# Side-chain preferences of a nanobody against a putative acyl-CoA thioester hydrolase

The target is a putative acyl-CoA thioester hydrolase from the Terrabacteria group, possibly a single domain of it, with the sequence: MKETRTVHLVRPGDCNHYGSLFGGTAMAWMDEAAFVAATRHARAKVVTVHADAMDFRHPVPQGSIVELVASVKAVGRSSMRLEVEMWVEPLEREERTLACRAGFVMVAVGADGRPVPNQ

The starting binder is a 120-residue nanobody with the sequence: QVQLQESGGGLVQPGGSLRLSCAASGFDFSRSLMYWVRQAPEKGLEWVSTITPFVTITYYKDSVKGRFTVSRDNAKNTLYLQMNSLKPEDAAQYYCATLLLEGVDLPEYRGQGTQVTVSS

This is the structural model for those sequences.
Amino acid sequence: MKETRTVHLVRPGDCNHYGSLFGGTAMAWMDEAAFVAATRHARAKVVTVHADAMDFRHPVPQGSIVELVASVKAVGRSSMRLEVEMWVEPLEREERTLACRAGFVMVAVGADGRPVPNQ
Amino acid sequence: QVQLQESGGGLVQPGGSLRLSCAASGFDFSRSLMYWVRQAPEKGLEWVSTITPFVTITYYKDSVKGRFTVSRDNAKNTLYLQMNSLKPEDAAQYYCATLLLEGVDLPEYRGQGTQVTVSS
């Protein structure tokens, strides 16, 4: 199926005072992945209409490799339901853990900001 | 049940300012898109401004950019529209609105509106 993947290295500027990824930055990366996946589907301007509560299961340390995996799960007239998973991988080890999974609703919009058909 | 209640409309002179509020309940405000539309007499609904959930991004109709500011307070479940440098063409009934996914449908929910009148 059509997956969109984005990858980030967690840098000092992405982290709080204790060396863990800011929750707000993590949410922004999740939204970015949903945006890219929805854009690839609709080939139109998209906006986030809804996002699930995001529970980040563990602190994500500086230096981690973070991969966001977004996939379209359902398509309506102008809406797209997506699932985004955040996977965390340390630099030293080939192991991945799921840090967050959340649903997003994205909508294709026209120049006037109103919903338009996806294709 | 979804409820949206606008307030803060009134009469102002050209160049004046108003701040509209929209109290929201019956849905998860903090995780939902919110927007403002307006309707002048004998005209259709016109989109004004949108604010997204989470990564807060604001969008504006070109004619209001630089004059209007949309914002939200998720702790109070309240949407705001700060309107500065008001013009006669901004006079309208203003509505706050949201889109909530219900199955495959994306119905719009809109409040009763608040009237903005701009006159000298």
């Amino acid at each position: 199926m059509k997956e969109t993947r984005t990858v980030h290295l967690v840098r000092p500027g992405d982290c709080n005072h204790y060396g863990s990824l800011f929750g707000g930055t993590a949410m922004a990366w999740m939204d970015e992945a949903a945006f890219v996946a929805a854009t690839r589907h609709a080939r139109a301007k998209v906006v986030t209409v809804h996002a699930d509560a995001m529970d980040f299961r563990h602190p994500v340390p500086q230096g981690s490799i973070v991969e966001l995996v977004a996939s379209v799960k359902a398509v309506g007239r102008s809406s797209m339901r997506l699932e985004v998973e955040m996977w965390v991988e340390p630099l030293e080890r080939e192991e991945r853990t799921l840090a967050c999974r959340a649903g997003f609703v994205m909508v294709a919009v026209g120049a006037d900001g109103r919903p338009v058909p996806n294709q | 049940q979804v409820q949206l209640q606008e307030s803060g409309g009134g009469l102002v002179q050209p160049g004046g300012s108003l701040r509209l509020s929209c109290a929201a309940s019956g849905f998860d405000f903090s995780r939902s898109l919110m927007y403002w539309v307006r309707q002048a007499p004998e005209k259709g609904l016109e989109w004004v401004s949108t604010i997204t959930p989470f990564v807060t991004i604001t969008y504006y109709k070109d004619s209001v950019k630089g004059r209007f500011t949309v914002s939200r307070d998720n702790a109070k479940n309240t949407l705001y529209l700060q309107m500065n440098s008001l013009k006669p063409e901004d006079a309208a009934q203003y509505y706050c609105a949201t889109l909530l996914l219900e199955g495959v449908d994306l119905p719009e929910y809109r409040g009763q509106g608040t009237q903005v009148t701009v006159s000298s």

The site centres on a largely nonpolar target strand, V46 to A51, together with helical residues M27, A28 and D31, strand residues R81, V105 and V107, and nearby loops. The binder's CDR1 forms backbone hydrogen bonds with the central strand, CDR2 reaches the helix, and CDR3 lies against the strands. Framework residue W47 rests on target D112 and G113.

All structures and binding effects described here are computed, and none is measured. Residues are numbered sequentially, without an antibody scheme. Each variant is built on and compared with the baseline, the best design so far.

## 1. Positions 31 and 55

The first variant changes R to V at position 31 and V to W at position 55. Binder R31 hydrogen-bonds through its backbone to target H50 and A51 and packs along A51 to A53, while binder V55 meets target A28 and D31. It would seem that the pair leaves predicted affinity lower.

Binder V31 only rests against target H50, and W55 contacts target G24, M27 and A28. The lost hydrogen bonds may outweigh new CDR3 contacts, although neither substitution is isolated.

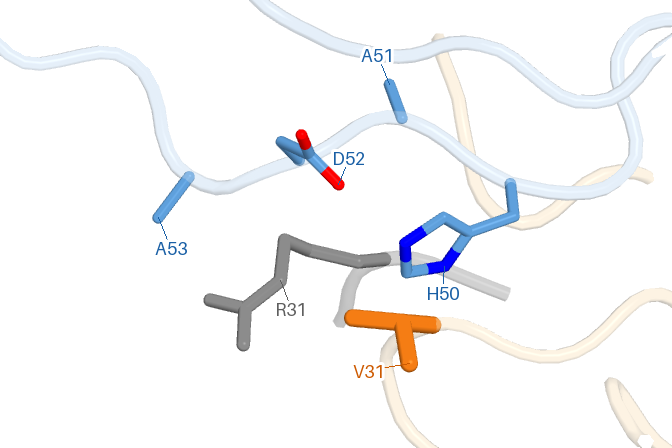
R to V at position 31 near target H50 to A53, with the old side chain gray, the new one orange and target residues blue. Dashes in these pictures mark polar contacts in a single prediction; only those that persist from model to model count as bonds in the text.

## 2. Positions 53 and 59

This variant combines P to R at position 53 with Y to E at position 59. The proline touches target T48 and V49, and the tyrosine target V47. Against the baseline, predicted binding is far worse. The binder cannot be placed reliably, perhaps because charged groups are costly to bury against this mostly nonpolar stretch.

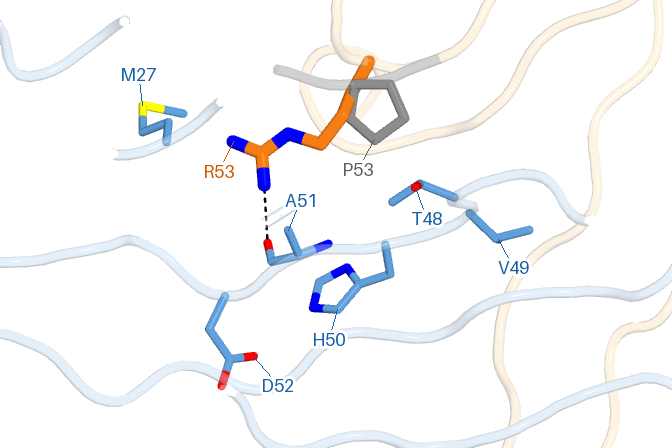
P to R at position 53, with target M27 and T48 to D52.

## 3. Positions 33 and 53

Here L to V at position 33 accompanies P to D at position 53. Both original residues touch target V49, with which the leucine also shares a backbone hydrogen bond. Predicted affinity is severely compromised, and no dependable pose emerges. Charge at position 53 is again a plausible cause, but the valine may contribute.

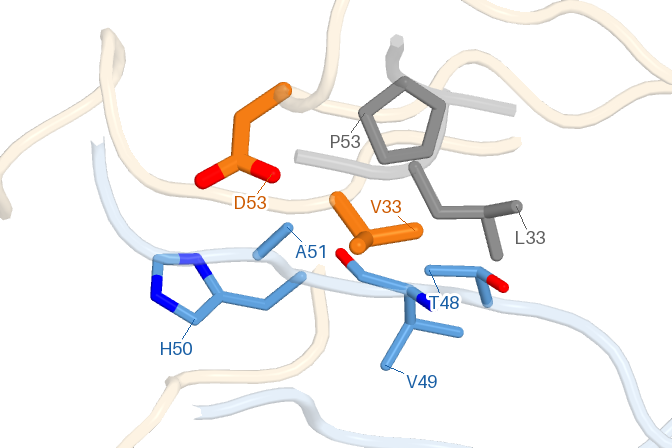
L to V at position 33 and P to D at position 53, with target T48 to A51.

## 4. Position 105

The substitution D to E at position 105 lengthens a CDR3 residue that has no consistent target contact. Modelled in complex, the variant seems to bind about as well as the baseline and is not retained. Glutamate keeps the charge and likewise finds no lasting partner, which probably explains the tolerance.

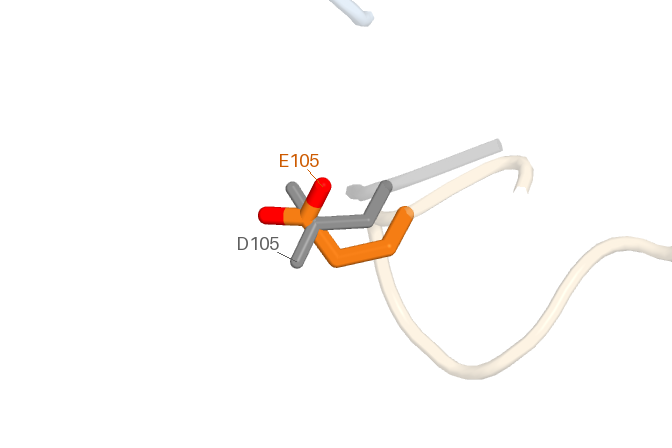
D to E at position 105, with no target residue near enough to draw.

## 5. Position 106

The substitution L to M at position 106 alters the residue lying against target V107. It appears to lower predicted affinity, and the pose becomes uncertain. Branched leucine may fit this hydrophobic patch better than the more flexible methionine.

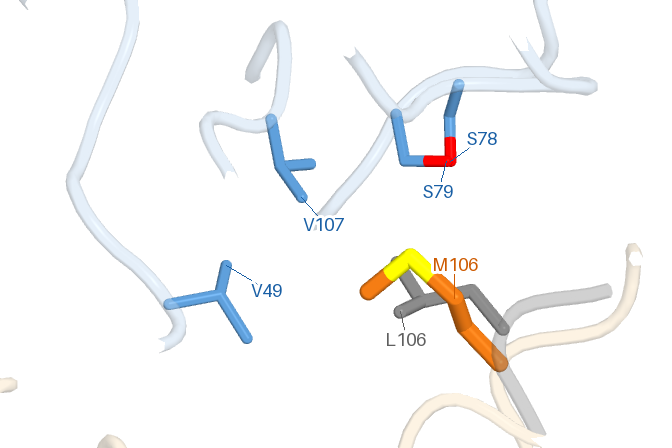
L to M at position 106, with target V49, S78, S79 and V107.

## 6. Positions 31 and 33

The variant with R to E at position 31 and L to M at position 33 replaces both residues whose backbones bond to target V49, H50 and A51. Its predicted binding is roughly equivalent to that of the baseline, which stands.

The binder shifts and loses its backbone pairing, while its F54 leaves target M27 and M54. Binder M33 still touches target V49, and new hydrogen bonds, from E31 to target H50 and from T50 to the backbone of target D112, may compensate.

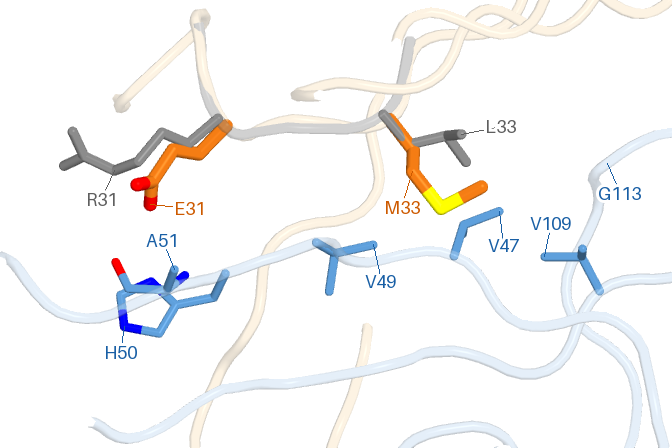
R to E at position 31 and L to M at position 33 near target V49 to A51, with the old binder laid onto the new pose.

## 7. Positions 101 and 106

Next come L to F at position 101 and L to I at position 106. The first leucine contacts target R81 and V105, the second target V107. Computed affinity is reduced, with no trustworthy pose. Both replacements are hydrophobic, which suggests that shape matters at one or both positions.

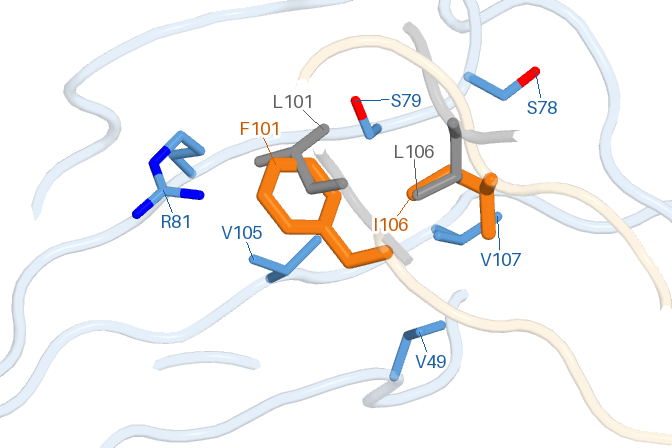
L to F at position 101 and L to I at position 106, with target R81, V105 and V107.

## 8. Positions 54 and 106

This variant pairs F to R at position 54 with L to I at position 106. The phenylalanine sits among target M27, A51 and M54, and the leucine against target V107. In the modelled complex it is seemingly a far weaker binder, and its placement is unresolved. Arginine probably suits the methionine-lined patch poorly, though the isoleucine may share responsibility.

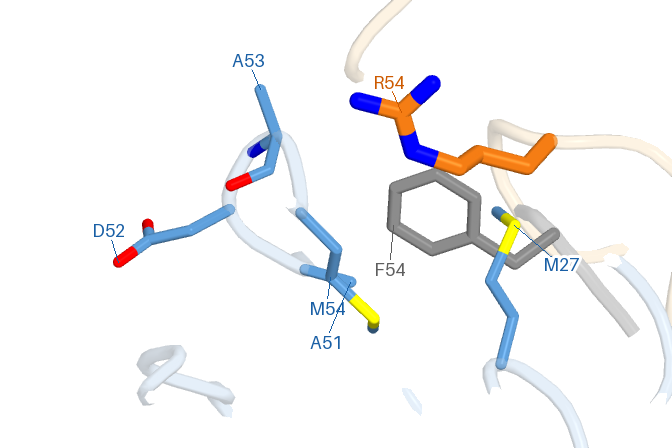
F to R at position 54, with target M27 and A51 to M54.

## 9. Positions 33 and 101

Here L to W at position 33 joins L to V at position 101. The former leucine touches target V49, the latter target R81 and V105. Together the substitutions would seem to leave predicted affinity lower.

Tryptophan keeps the backbone bond and reaches target V47, valine meets target H50 and V105, and CDR3 gains target G76 and S79. However, binder R31 loses its backbone bond to target A51, so one or both substitutions may disturb the alignment of CDR1.

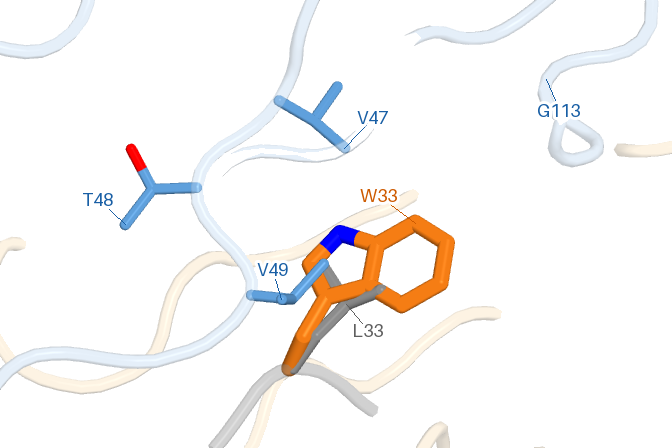
L to W at position 33, with target V47 to V49 and G113.

## 10. Positions 32 and 56

The substitutions are S to N at position 32 and T to R at position 56. The serine only grazes target V49 and H50, and the threonine has no stable contact. Relative to the baseline, predicted binding is better, and both are carried forward.

The longer amide side chain of binder N32 accompanies a new hydrogen bond to target H50, whereas R56 remains unengaged. That bond is the likelier explanation, although the substitutions are not tested separately.

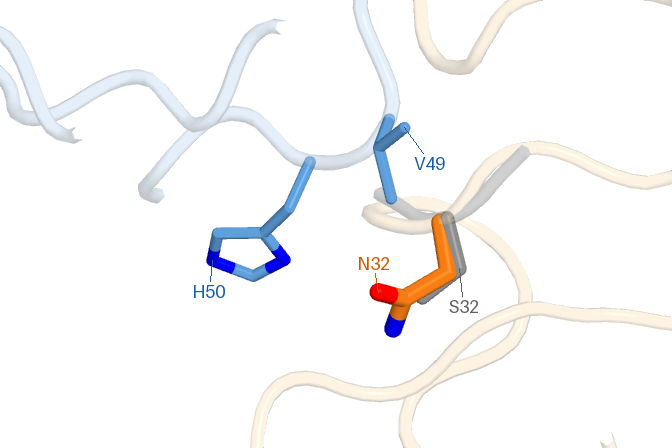
S to N at position 32, with target V49 and H50.

## 11. Position 99

The substitution L to R at position 99 replaces a residue packed against target V49. Predicted affinity is compromised. Arginine merely brushes target P115, the binder shifts, and its R31 loses the backbone bonds to target H50 and A51 while bonding differently to H50. Leucine may help seat CDR1 on the strand.

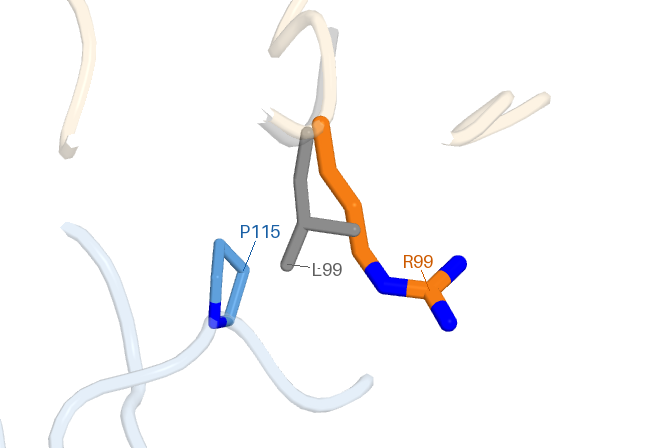
L to R at position 99 near target P115, with the old binder laid onto the new pose.

## 12. Positions 32 and 59

This variant carries N to Y at position 32 and Y to M at position 59. The asparagine hydrogen-bonds to target H50, and the original tyrosine touches target K45 and V47. Modelled with the target, it appears to bind more weakly.

Binder Y32 meets target H50 without a hydrogen bond, R31 loses its backbone bond to the same histidine, and M59 retains only target V47. Any of these losses could contribute.

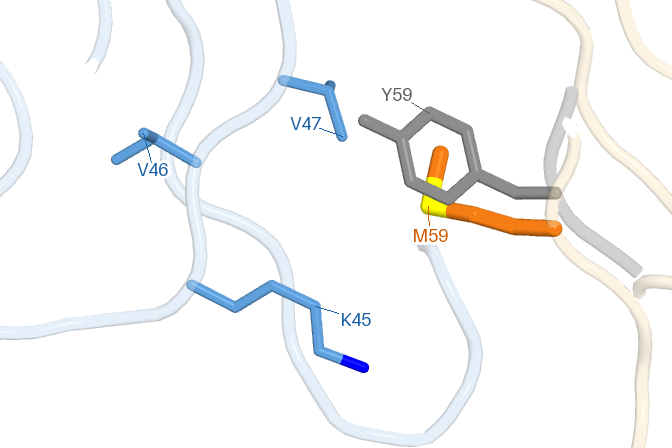
Y to M at position 59, with target K45 to V47.

## 13. Positions 33 and 54

Here L to Y at position 33 is combined with F to R at position 54. In this baseline the leucine contacts target V47 and V49, and the phenylalanine target M27, D31, A51, M54 and F104. Predicted affinity would seem far lower, and no reliable pose is found. The parallel with variant 8 points to the arginine, without isolating it.

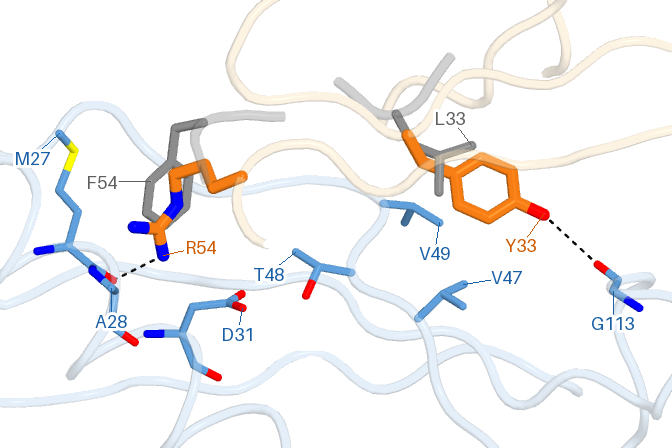
F to R at position 54 and L to Y at position 33, with target M27, D31, V47 and V49.

## 14. Position 33

The substitution L to A at position 33 shortens the side chain touching target V47 and V49. Compared with the baseline, computed binding is better, and alanine is retained.

It keeps the packing and backbone bond with target V49 but loses V47, while binder Y59 loses target K45. The contacts do not explain the gain, though a small side chain may ease close backbone pairing.

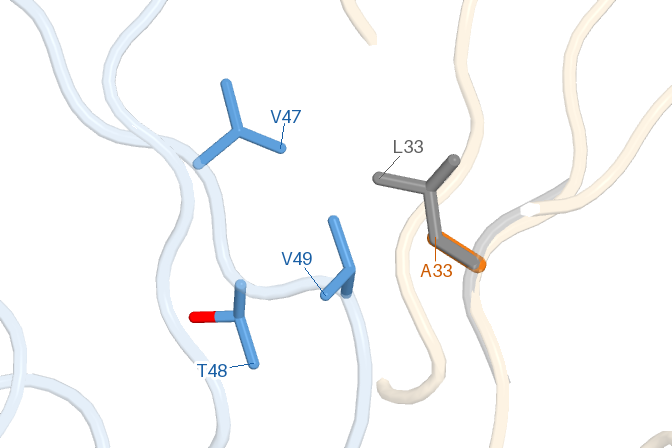
L to A at position 33, with target V47 to V49.

## 15. Position 99

The substitution L to R at position 99 recurs on the new baseline, where leucine only skims target V49 and P115. Expected affinity is diminished. Although arginine now packs against target P115, that contact may not repay the cost of bringing charge into nonpolar surroundings.

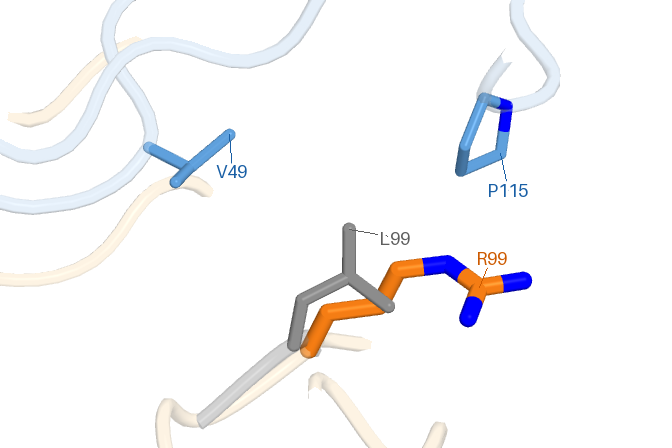
L to R at position 99, with target V49 and P115.

## 16. Position 59

The substitution Y to F at position 59 removes the hydroxyl from a ring resting on target V47. As modelled, the variant is seemingly a weaker binder. Phenylalanine keeps that contact, so the hydroxyl appears to matter for a reason the contacts do not reveal.

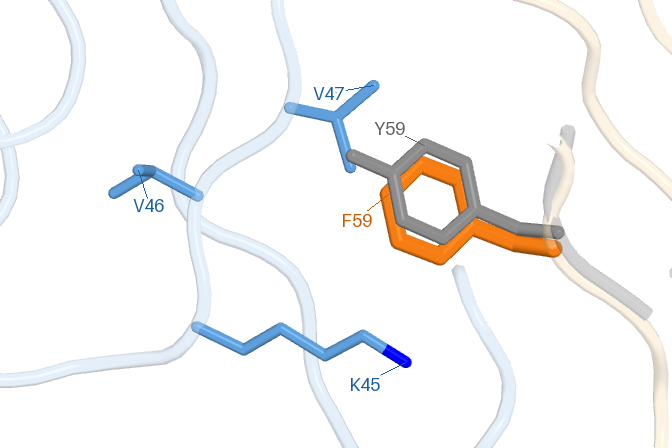
Y to F at position 59, with target K45 to V47.

## 17. Positions 101 and 105

This variant joins L to P at position 101 with D to E at position 105. The leucine now touches target R81, and the aspartate has no steady partner. It would seem that the pair raises predicted affinity, and both are kept.

Proline lies against target V49, H50 and V105. Binder V104 gains target A74 and V75, Y59 regains target K45, and P53 loses target H50. Glutamate remains unengaged and made little difference in variant 4, so proline probably drives the gain, perhaps by constraining CDR3.

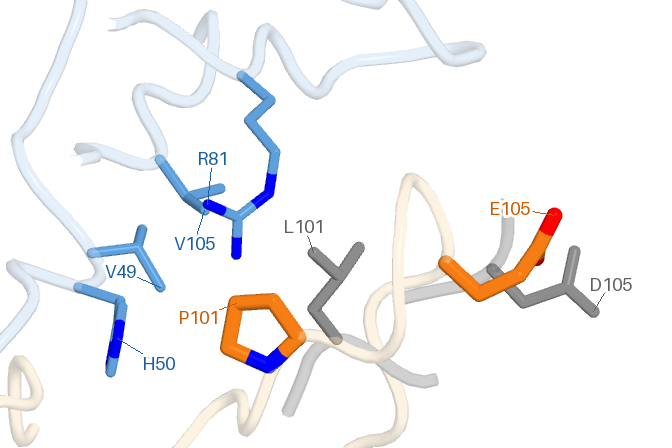
L to P at position 101 and D to E at position 105, with target V49, H50, R81 and V105.

## The resulting design and the target's preferences

Variant 17 is the best design overall, carrying N32, A33, R56, P101 and E105. It is predicted to bind far better than the starting nanobody, through a confidently modelled interface. Its sequence is: QVQLQESGGGLVQPGGSLRLSCAASGFDFSRNAMYWVRQAPEKGLEWVSTITPFVRITYYKDSVKGRFTVSRDNAKNTLYLQMNSLKPEDAAQYYCATLLPEGVELPEYRGQGTQVTVSS

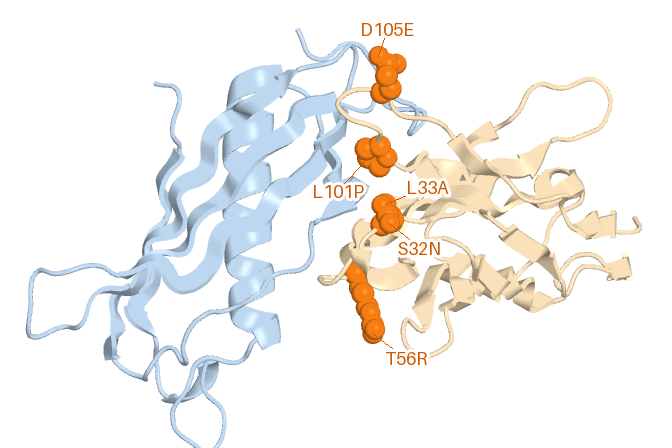
The final complex, with the target pale blue, the binder pale orange and side chains that differ from the start as orange spheres.

The predictions favor a binder whose residues 31 and 33 pair through their backbones with target A51 and V49. Alanine is preferred to leucine at position 33, and asparagine at 32 supplies a hydrogen bond to target H50.

Around this core they favor closely fitting, largely nonpolar side chains: P53 on target T48, F54 among target M27, A51 and M54, V55 on target A28, and Y59, with its hydroxyl, on target K45 and V47. In CDR3, P101 covers target V49, H50 and V105, V104 meets target A74 to G76, and L106 rests on target S79 and V107. Binder W47 and V104 are never varied, so their preferences remain unknown.

The predictions disfavor arginine at binder position 99, methionine at 106 and phenylalanine at 59. Less directly, paired substitutions argue against charge at 53, 54 and 59 and large aromatics at 32, 33 and 101. Charge appears easier to accommodate at 56 and 105, which make no steady contact with the target.